The target is a phBC6A51-type homeodomain-containing protein from Lysinibacillus, possibly represented here by just one of its domains. Its binding site is a mostly helical surface of charged and aromatic side chains, and the binder is an antibody Fv. All structures and binding effects described here come from computation rather than measurement.

Target sequence: MVRINIKPFEIKATEMERLKREMKGNLTKVLAIKLDVEDYGKLTQQQIAEVLGITRMTLYRWKRYDYIFEYELERQHKLRSEHYRKEYRKLSDRRRISASAILGDEAYLRM

Starting Fv: VH: EVQLLESGGGLVQPGGSLRLSCAASGFTLSRYYMSWVRQAPGKGLEWVSAIRFGRSSTYYADSVKGRFTISRDNSKNTLYLQMNSLRAEDTAVYYCAKFDPDSVYWGQGTLVTVSS VL: DIQMTQSPSSLSASVGDRVTITCRASQSIDEDVNWYQQKPGKAPKLLIYAASSLQSGVPSRFSGSGSGTDFTLTISSLQPEDFATYYCQQDYKGTGWTFGQGTKVEIK

Predicted starting complex, target first:
């Protein structure tokens, strides 16, 4: 992996408090959303369930039958995606500016 | 308290149409996975149709595809089953069901009789 | 549609007996099986969801097991209130649920 300082996505503390209210105080559901989103691609559904002390099927059935859980999970994944899109755009802009400064206008005009 | 009240059943001729209603109380119907399940007299349970929350995805048993339409009216908190081109084999008690991750709630059922 | 084949169609048992009902799916459905109890003139009641999870308020003498295609409902010590018809039901991927044909449990 290339060593680049991309800030990992984290659910803000105020958003965590809002999620607690939406889950009617079910902290296990809130933590399931946090792990699924912040550790996306790093944890399996089985691993998330084991950390939370629930079954994989419980987690699956929340996604399938619990409207509020599924809606908030999808919303947090969208926020995660927007975060990394912005971070990569900043990296792409730095490389574009650097390339223009190195190559000059001749290289730019050929593009 | 979750309550489901089916209505609209009755006697209808083959080829006819009927609309069943399921009035929901104690919860917001559009936020849950809702289903119709039927039971012919003296027979087992048969799933008919379901509607999922959010994007309003709908699902149908092969035996009713193209003839039945599931829908909901959020302002009335009511689930519907529009039944067209009815056949004798559609004769059953029709139940409305609400599916939660760890429970299922049922109405009392409404009888549909399809007979010439 | 995924077919659910339930066995036996009926059985006679005495109070205190261990009762086993099986259900076979026509394809692999992971653990997506629910079990219901139904008494005459009443709506079904959920007992087991996700193959082995006991629904709240259901006595611990009820248990479920299985994965893939073969599933079992067990009543460890049959009680008078357990004489009913039992159904398995698959809810695999939410595309076309089906029920088994039912198992009637009667007093011997």
């Amino acid at each position: 992996m290339v060593r680049i300082n991309i800030k990992p996505f984290e659910i803000k503390a105020t958003e965590m408090e809002r999620l607690k209210r939406e889950m009617k105080g079910n902290l296990t559901k809130v933590l399931a959303i946090k792990l699924d989103v912040e550790d996306y691609g790093k944890l399996t559904q089985q691993q998330i369930a084991e950390v939370l002390g629930i079954t994989r099927m419980t987690l699956y059935r929340w996604k399938r039958y619990d409207y509020i859980f599924e809606y908030e999970l999808e919303r947090q994944h969208k926020l995660r995606s927007e975060h990394y899109r912005k971070e990569y755009r900043k990296l792409s802009d730095r490389r574009r500016i650097s390339a223009s400064a190195i190559l000059g206008d001749e290289a730019y005009l050929r593009m | 308290e979750v309550q489901l009240l089916e209505s609209g059943g009755g006697l209808v001729q083959p080829g006819g149409s009927l609309r069943l209603s399921c009035a929901a109380s104690g919860f917001t119907l559009s936020r849950y996975y809702m289903s119709w399940v039927r039971q012919a007299p003296g027979k087992g349970l048969e799933w008919v149709s379901a509607i999922r929350f959010g994007r309003s995805s709908t699902y149908y048993a092969d035996s009713v595809k193209g003839r039945f339409t599931i829908s909901r009216d959020n302002s009335k908190n009511t689930l519907y089953l529009q039944m067209n081109s009815l056949r004798a084999e559609d004769t059953a008690v029709y139940y409305c069901a609400k599916f939660d991750p760890d429970s299922v709630y049922w109405g009392q059922g409404t009888l549909v009789t399809v007979s010439s | 549609d995924i077919q659910m084949t339930q066995s036996p169609s009926s059985l006679s048992a005495s109070v205190g007996d261990r009762v086993t009902i099986t259900c076979r799916a026509s394809q692999s459905i992971d653990e997506d099986v629910n079990w219901y109890q139904q008494k005459p003139g009443k709506a079904p009641k959920l007992l087991i969801y996700a193959a082995s999870s006991l629904q709240s308020g259901v006595p611990s003498r009820f248990s479920g097991s299985g994965s893939g295609t073969d599933f079992t409902l067990t009543i460890s010590s049959l009680q008078p209130e357990d004489f009913a018809t039992y159904y398995c039901q698959q809810d695999y991927k939410g595309t076309g649920w089906t029920f088994g044909q039912g198992t009637k449990v009667e007093i011997k």

Residues are numbered sequentially along each chain, not by an antibody convention. The site runs from target R56 to E74. Initially, heavy-chain Y33, F53, F99 and P101 and light-chain W97 surround target Y65, while light-chain E31, D32 and D91 form salt bridges with target R56, R64 and R61, respectively.

## Mutant 1: heavy-chain G54R

Binding after heavy-chain G54R is predicted to be stronger. The CDR-H2 glycine only grazes target Y67, whereas arginine packs against target Y67 and Y71 and forms salt bridges with E70 and E74. Heavy-chain R52 also gains a hydrogen bond to the target R64 backbone. A long, positive side chain appears well matched to this aromatic and acidic patch, and the mutant becomes the running best.

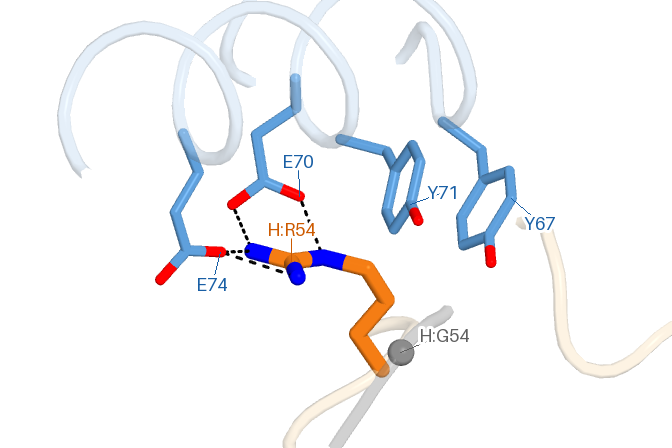
Heavy-chain G54R beside target Y67, E70, Y71 and E74, with the old side chain gray, the new one orange and target residues blue. Dashes in these pictures mark polar contacts in a single prediction; some don't hold up in repeat predictions, and the text doesn't count them.

## Mutant 2: heavy-chain Y33R and light-chain G94I

Heavy-chain Y33R with light-chain G94I is expected to lower affinity sharply. Before mutation, the CDR-H1 tyrosine packs against target Y65 and the CDR-L3 glycine brushes target R64. The mutant has no reliably modelled binding pose, so its contacts are unknown. Added positive charge near target R64 and crowding in CDR-L3 are both possible causes. Neither mutation is kept.

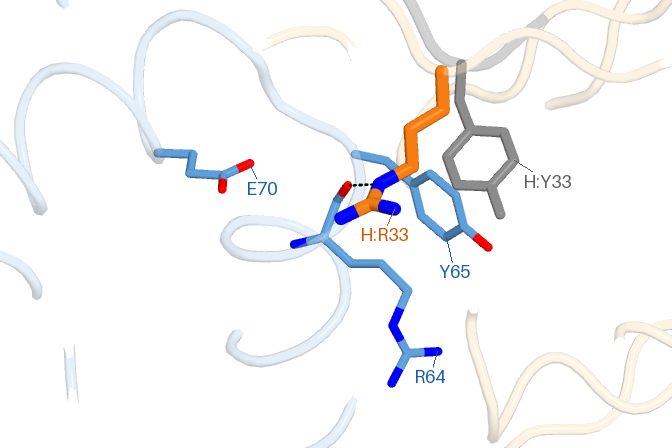
Heavy-chain Y33R with target R64, Y65 and E70.

## Mutant 3: heavy-chain F99L and light-chain G94A

The heavy-chain F99L, light-chain G94A variant shows poorer predicted binding. Leucine in CDR-H3 still packs against target Y65, and alanine, like glycine, hardly reaches target R64. Light-chain A50 replaces D32 against target M57, and the salt bridge from light-chain D30 to target R56 disappears. Losing the aromatic ring or the glycine's flexibility could be responsible, and both mutations are dropped.

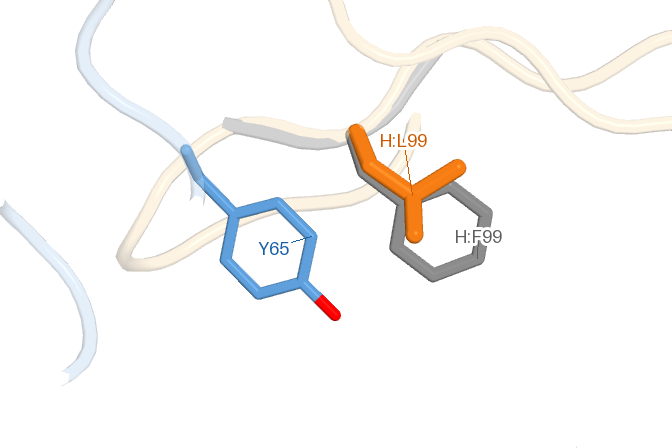
Heavy-chain F99L beside target Y65.

## Mutant 4: light-chain W97Y

Binding after light-chain W97Y is computed to be weaker. Tryptophan in CDR-L3 packs against target Y65, while the smaller tyrosine hydrogen-bonds to it instead. Heavy-chain R52 loses its bond to the target R64 backbone. In this background, the new polar contact apparently does not repay what is lost, and the running best stands.

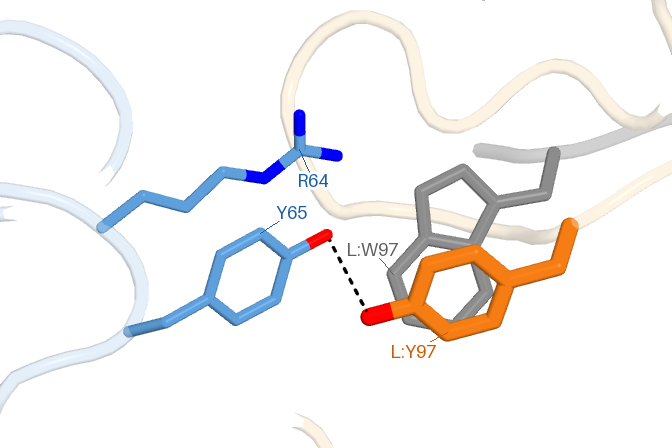
Light-chain W97Y with target R64 and Y65.

## Mutant 5: light-chain G94K

Light-chain G94K is expected to reduce affinity for the target. Lysine packs against target R64, which glycine scarcely contacts, but heavy-chain R52 again loses its bond to that residue's backbone. The added contact brings like charges together and removes a flexible glycine, either of which may be costly. The mutation is discarded.

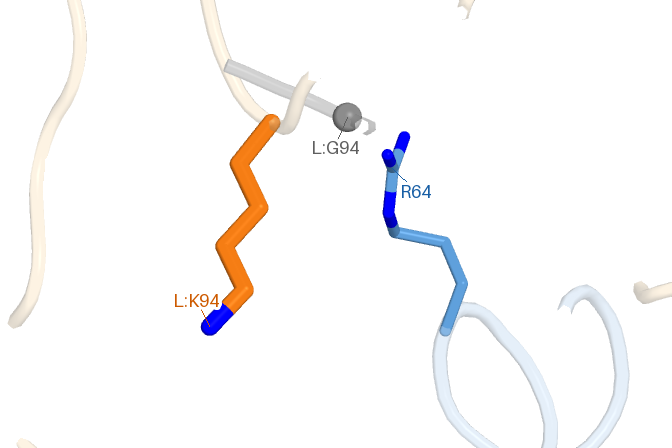
Light-chain G94K beside target R64.

## Mutant 6: heavy-chain F99Y and light-chain W97Y

The heavy-chain F99Y, light-chain W97Y variant shows better predicted binding. Heavy-chain Y99 preserves the packing against target Y65, and light-chain Y97 now both packs against and hydrogen-bonds to that residue. Heavy-chain Y33 gains contact with target R64, and light-chain A50 replaces D32 against target M57. Heavy-chain R52 loses its bonds to the target K63 and R64 backbone.

Since W97Y alone is unfavorable in the same background, F99Y makes the difference, perhaps by adjusting how the rings fit around target Y65. Whether it would help alone is untested. Both mutations enter the running best.

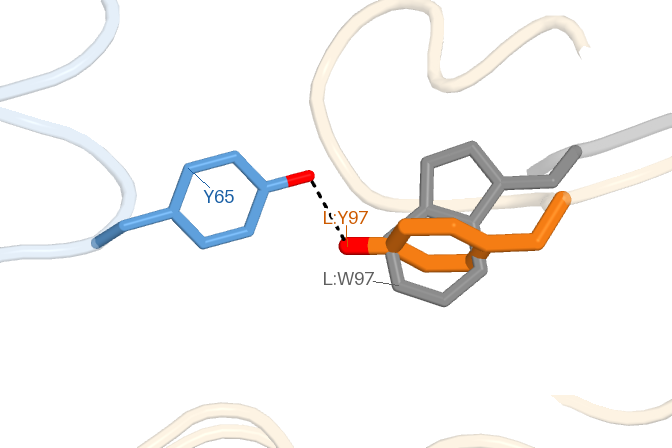
Light-chain W97Y beside target Y65.

## Mutant 7: light-chain G94K

Binding after light-chain G94K, now in the updated background, is predicted to be weaker. Glycine's marginal contact with target R64 gives way to a lysine with no persistent target contact. Packing of heavy-chain Y33 against target R64 is lost, as is the salt bridge from light-chain D30 to target R56. These indirect losses suggest a shift in the loop or the pose, and glycine is retained.

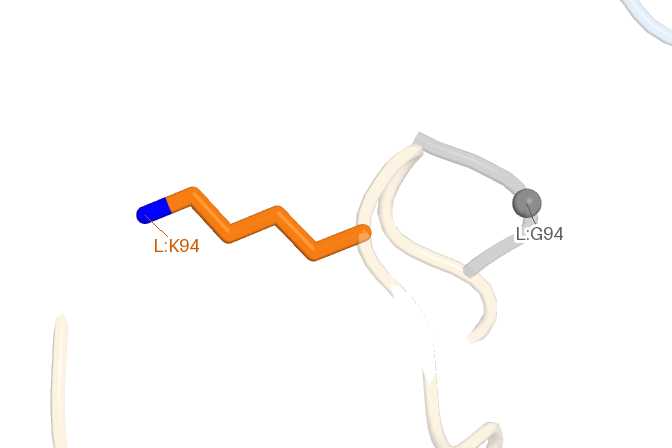
Light-chain G94K, with the old binder superimposed on the new pose and no target residue near enough to draw.

## Mutant 8: heavy-chain Y33V and light-chain K93D

Heavy-chain Y33V with light-chain K93D is expected to raise affinity. Valine maintains the tyrosine's packing against target Y65 but gives up target R64. In CDR-L3, both lysine and aspartate lie at the fringe of target R64. The contacts do not explain the gain, although reversing the charge may suit this arginine-rich surface. Neither mutation can be credited separately, and both join the running best.

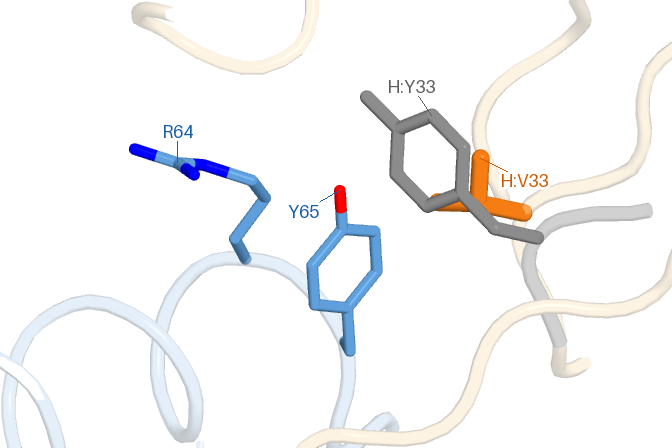
Heavy-chain Y33V with target R64 and Y65.

## Mutant 9: heavy-chain Y99L and light-chain D30L

The heavy-chain Y99L, light-chain D30L variant shows much poorer predicted binding. At heavy-chain position 99, leucine still packs against target Y65, though without an aromatic ring. In CDR-L1, the aspartate's salt bridge to target R56 is reduced to a glancing contact from an uncharged side chain. Both changes plausibly contribute, and neither is carried forward.

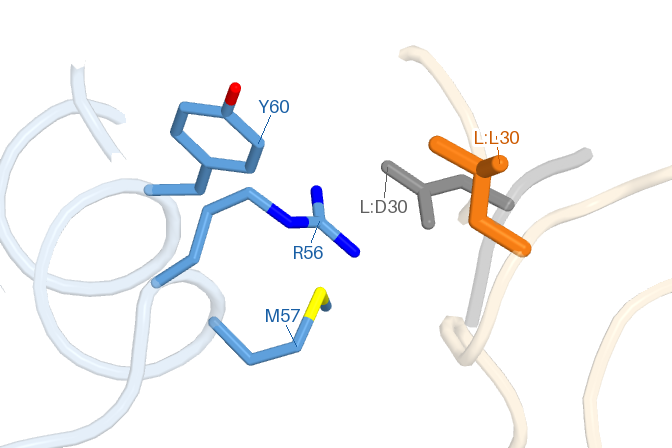
Light-chain D30L with target R56, M57 and Y60.

## Mutant 10: light-chain T95R and Y97W

Binding after light-chain T95R and Y97W is modelled as about the same. Neither threonine nor arginine at position 95 engages the target consistently. Tryptophan, whose ring NH can act as a donor, preserves the hydrogen bond to target Y65 but not the tyrosine's packing. The running best is unchanged.

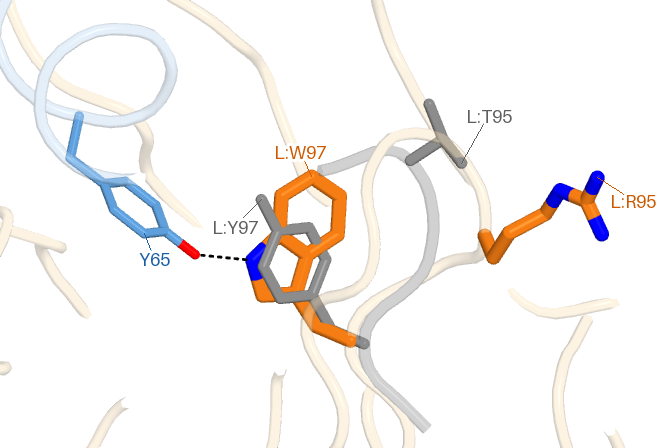
Light-chain Y97W and T95R, shown with target Y65.

## Mutant 11: heavy-chain R54Q and light-chain N34R

Heavy-chain R54Q with light-chain N34R is expected to lower affinity greatly. The original arginine packs against target Y67, E70 and Y71 and pairs with E70 and E74, while the CDR-L1 asparagine just reaches target R61. No dependable pose emerges for the mutant. Neutral glutamine cannot form those salt bridges, and the new arginine may repel target R61, but their effects cannot be separated. Both are rejected.

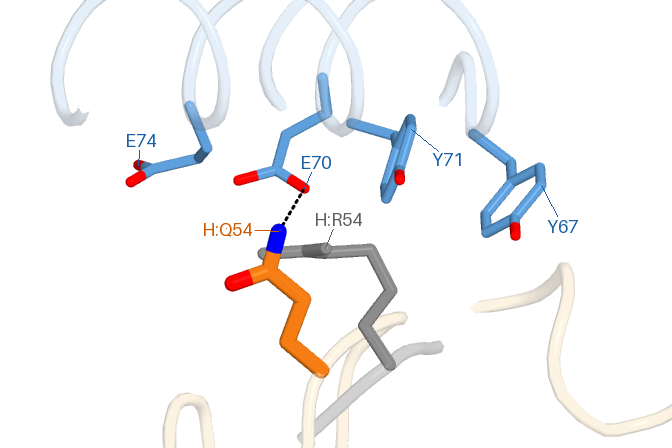
Heavy-chain R54Q with target Y67, E70, Y71 and E74.

## Mutant 12: light-chain G94E

The light-chain G94E variant shows poorer predicted binding. Glutamate loses the glycine's faint contact with target R64 and finds no stable partner, although heavy-chain R52 regains its bond to the R64 backbone. With both charges now unfavorable here, a need for glycine's small size or backbone freedom is the likelier explanation. Glycine stays.

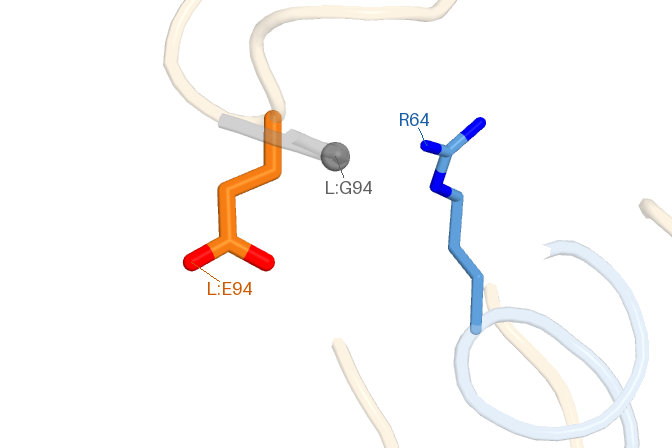
Light-chain G94E near target R64.

## Mutant 13: heavy-chain R31Y

Binding after heavy-chain R31Y is predicted to be weaker. Both side chains pack against target Y67 from CDR-H1, so the contacts offer no clear reason. Arginine's positive charge may suit the aromatic face or the nearby acidic patch better. The running best keeps R31.

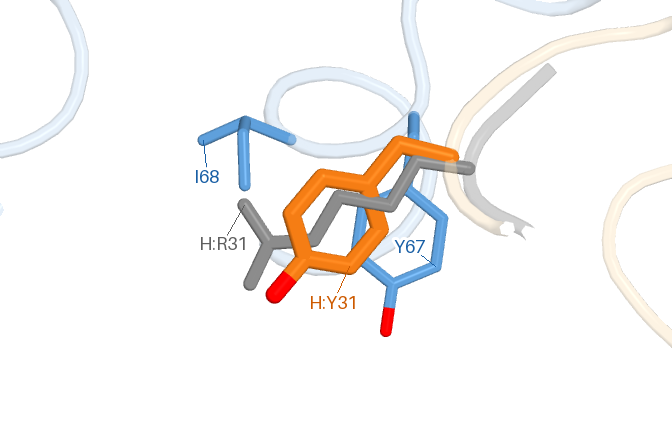
Heavy-chain R31Y with target Y67 and I68.

## Mutant 14: light-chain Y97W

Light-chain Y97W is expected to leave affinity essentially intact. As in mutant 10, tryptophan retains the hydrogen bond to target Y65 and gives up the packing. Either ring seems adequate in this background, which implies that T95R also has little effect. Tyrosine remains in the running best.

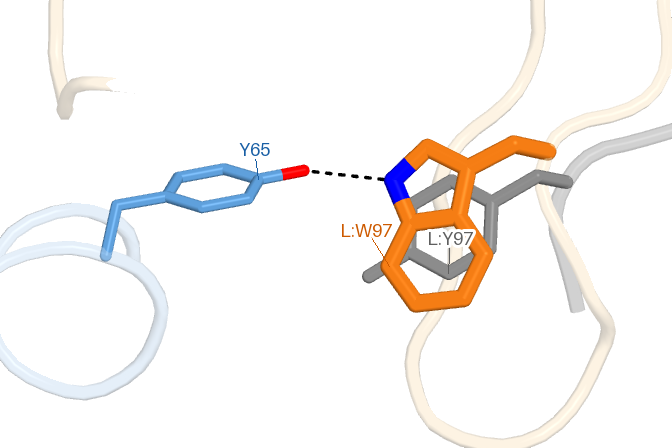
Light-chain Y97W beside target Y65.

## Mutant 15: light-chain D32N and Y97W

The light-chain D32N, Y97W variant shows roughly unchanged predicted binding. Asparagine in CDR-L1 trades the salt bridge with target R64 for slight contacts with M57, Y60 and R64, and light-chain D91 also loses its salt bridge to R64. Tryptophan again keeps only the hydrogen bond to target Y65. Because Y97W alone is neutral, these salt bridges appear dispensable here. The running best is not replaced.

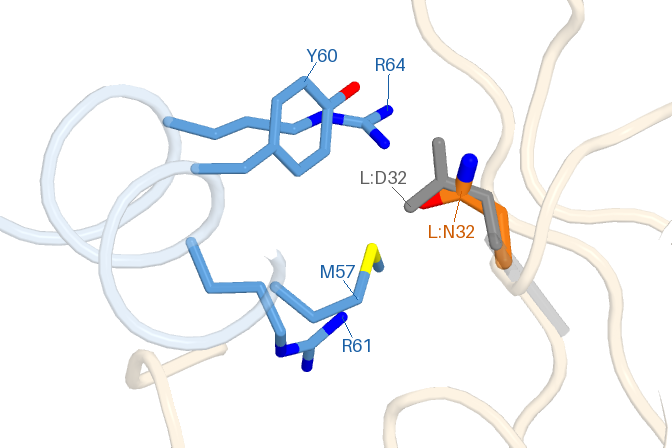
Light-chain D32N with target M57, Y60, R61 and R64.

## Overall design and target preferences

The best design overall is mutant 8, carrying heavy-chain Y33V, G54R and F99Y and light-chain K93D and W97Y. Its interface is modelled with confidence, and its predicted binding is far stronger than that of the starting Fv.

Final Fv: VH: EVQLLESGGGLVQPGGSLRLSCAASGFTLSRYVMSWVRQAPGKGLEWVSAIRFRRSSTYYADSVKGRFTISRDNSKNTLYLQMNSLRAEDTAVYYCAKYDPDSVYWGQGTLVTVSS VL: DIQMTQSPSSLSASVGDRVTITCRASQSIDEDVNWYQQKPGKAPKLLIYAASSLQSGVPSRFSGSGSGTDFTLTISSLQPEDFATYYCQQDYDGTGYTFGQGTKVEIK

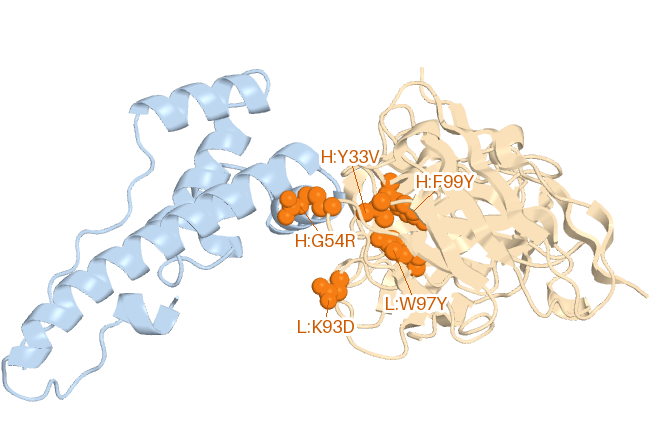
The final complex, with the target pale blue, the binder pale orange and side chains that differ from the start as orange spheres.

The predictions favor a close-packed enclosure for target Y65, with tyrosine at heavy-chain 99, tyrosine or tryptophan at light-chain 97, and a residue as small as valine at heavy-chain 33. Heavy-chain F53 and P101, never varied, complete this center. Around target Y67, E70, Y71 and E74, they favor arginine, most clearly at heavy-chain 54 and also at 31, with heavy-chain R55 adding a salt bridge to E74. Across from target R56 and R61, the model places acidic light-chain D30, E31 and D91, while the charge of light-chain D32, facing R64, is optional.

The clearest change to avoid is replacing light-chain G94. Leucine at heavy-chain 99 or light-chain 30, glutamine at heavy-chain 54, and arginine at heavy-chain 33 or light-chain 34 also accompany predicted losses, though only in paired mutations.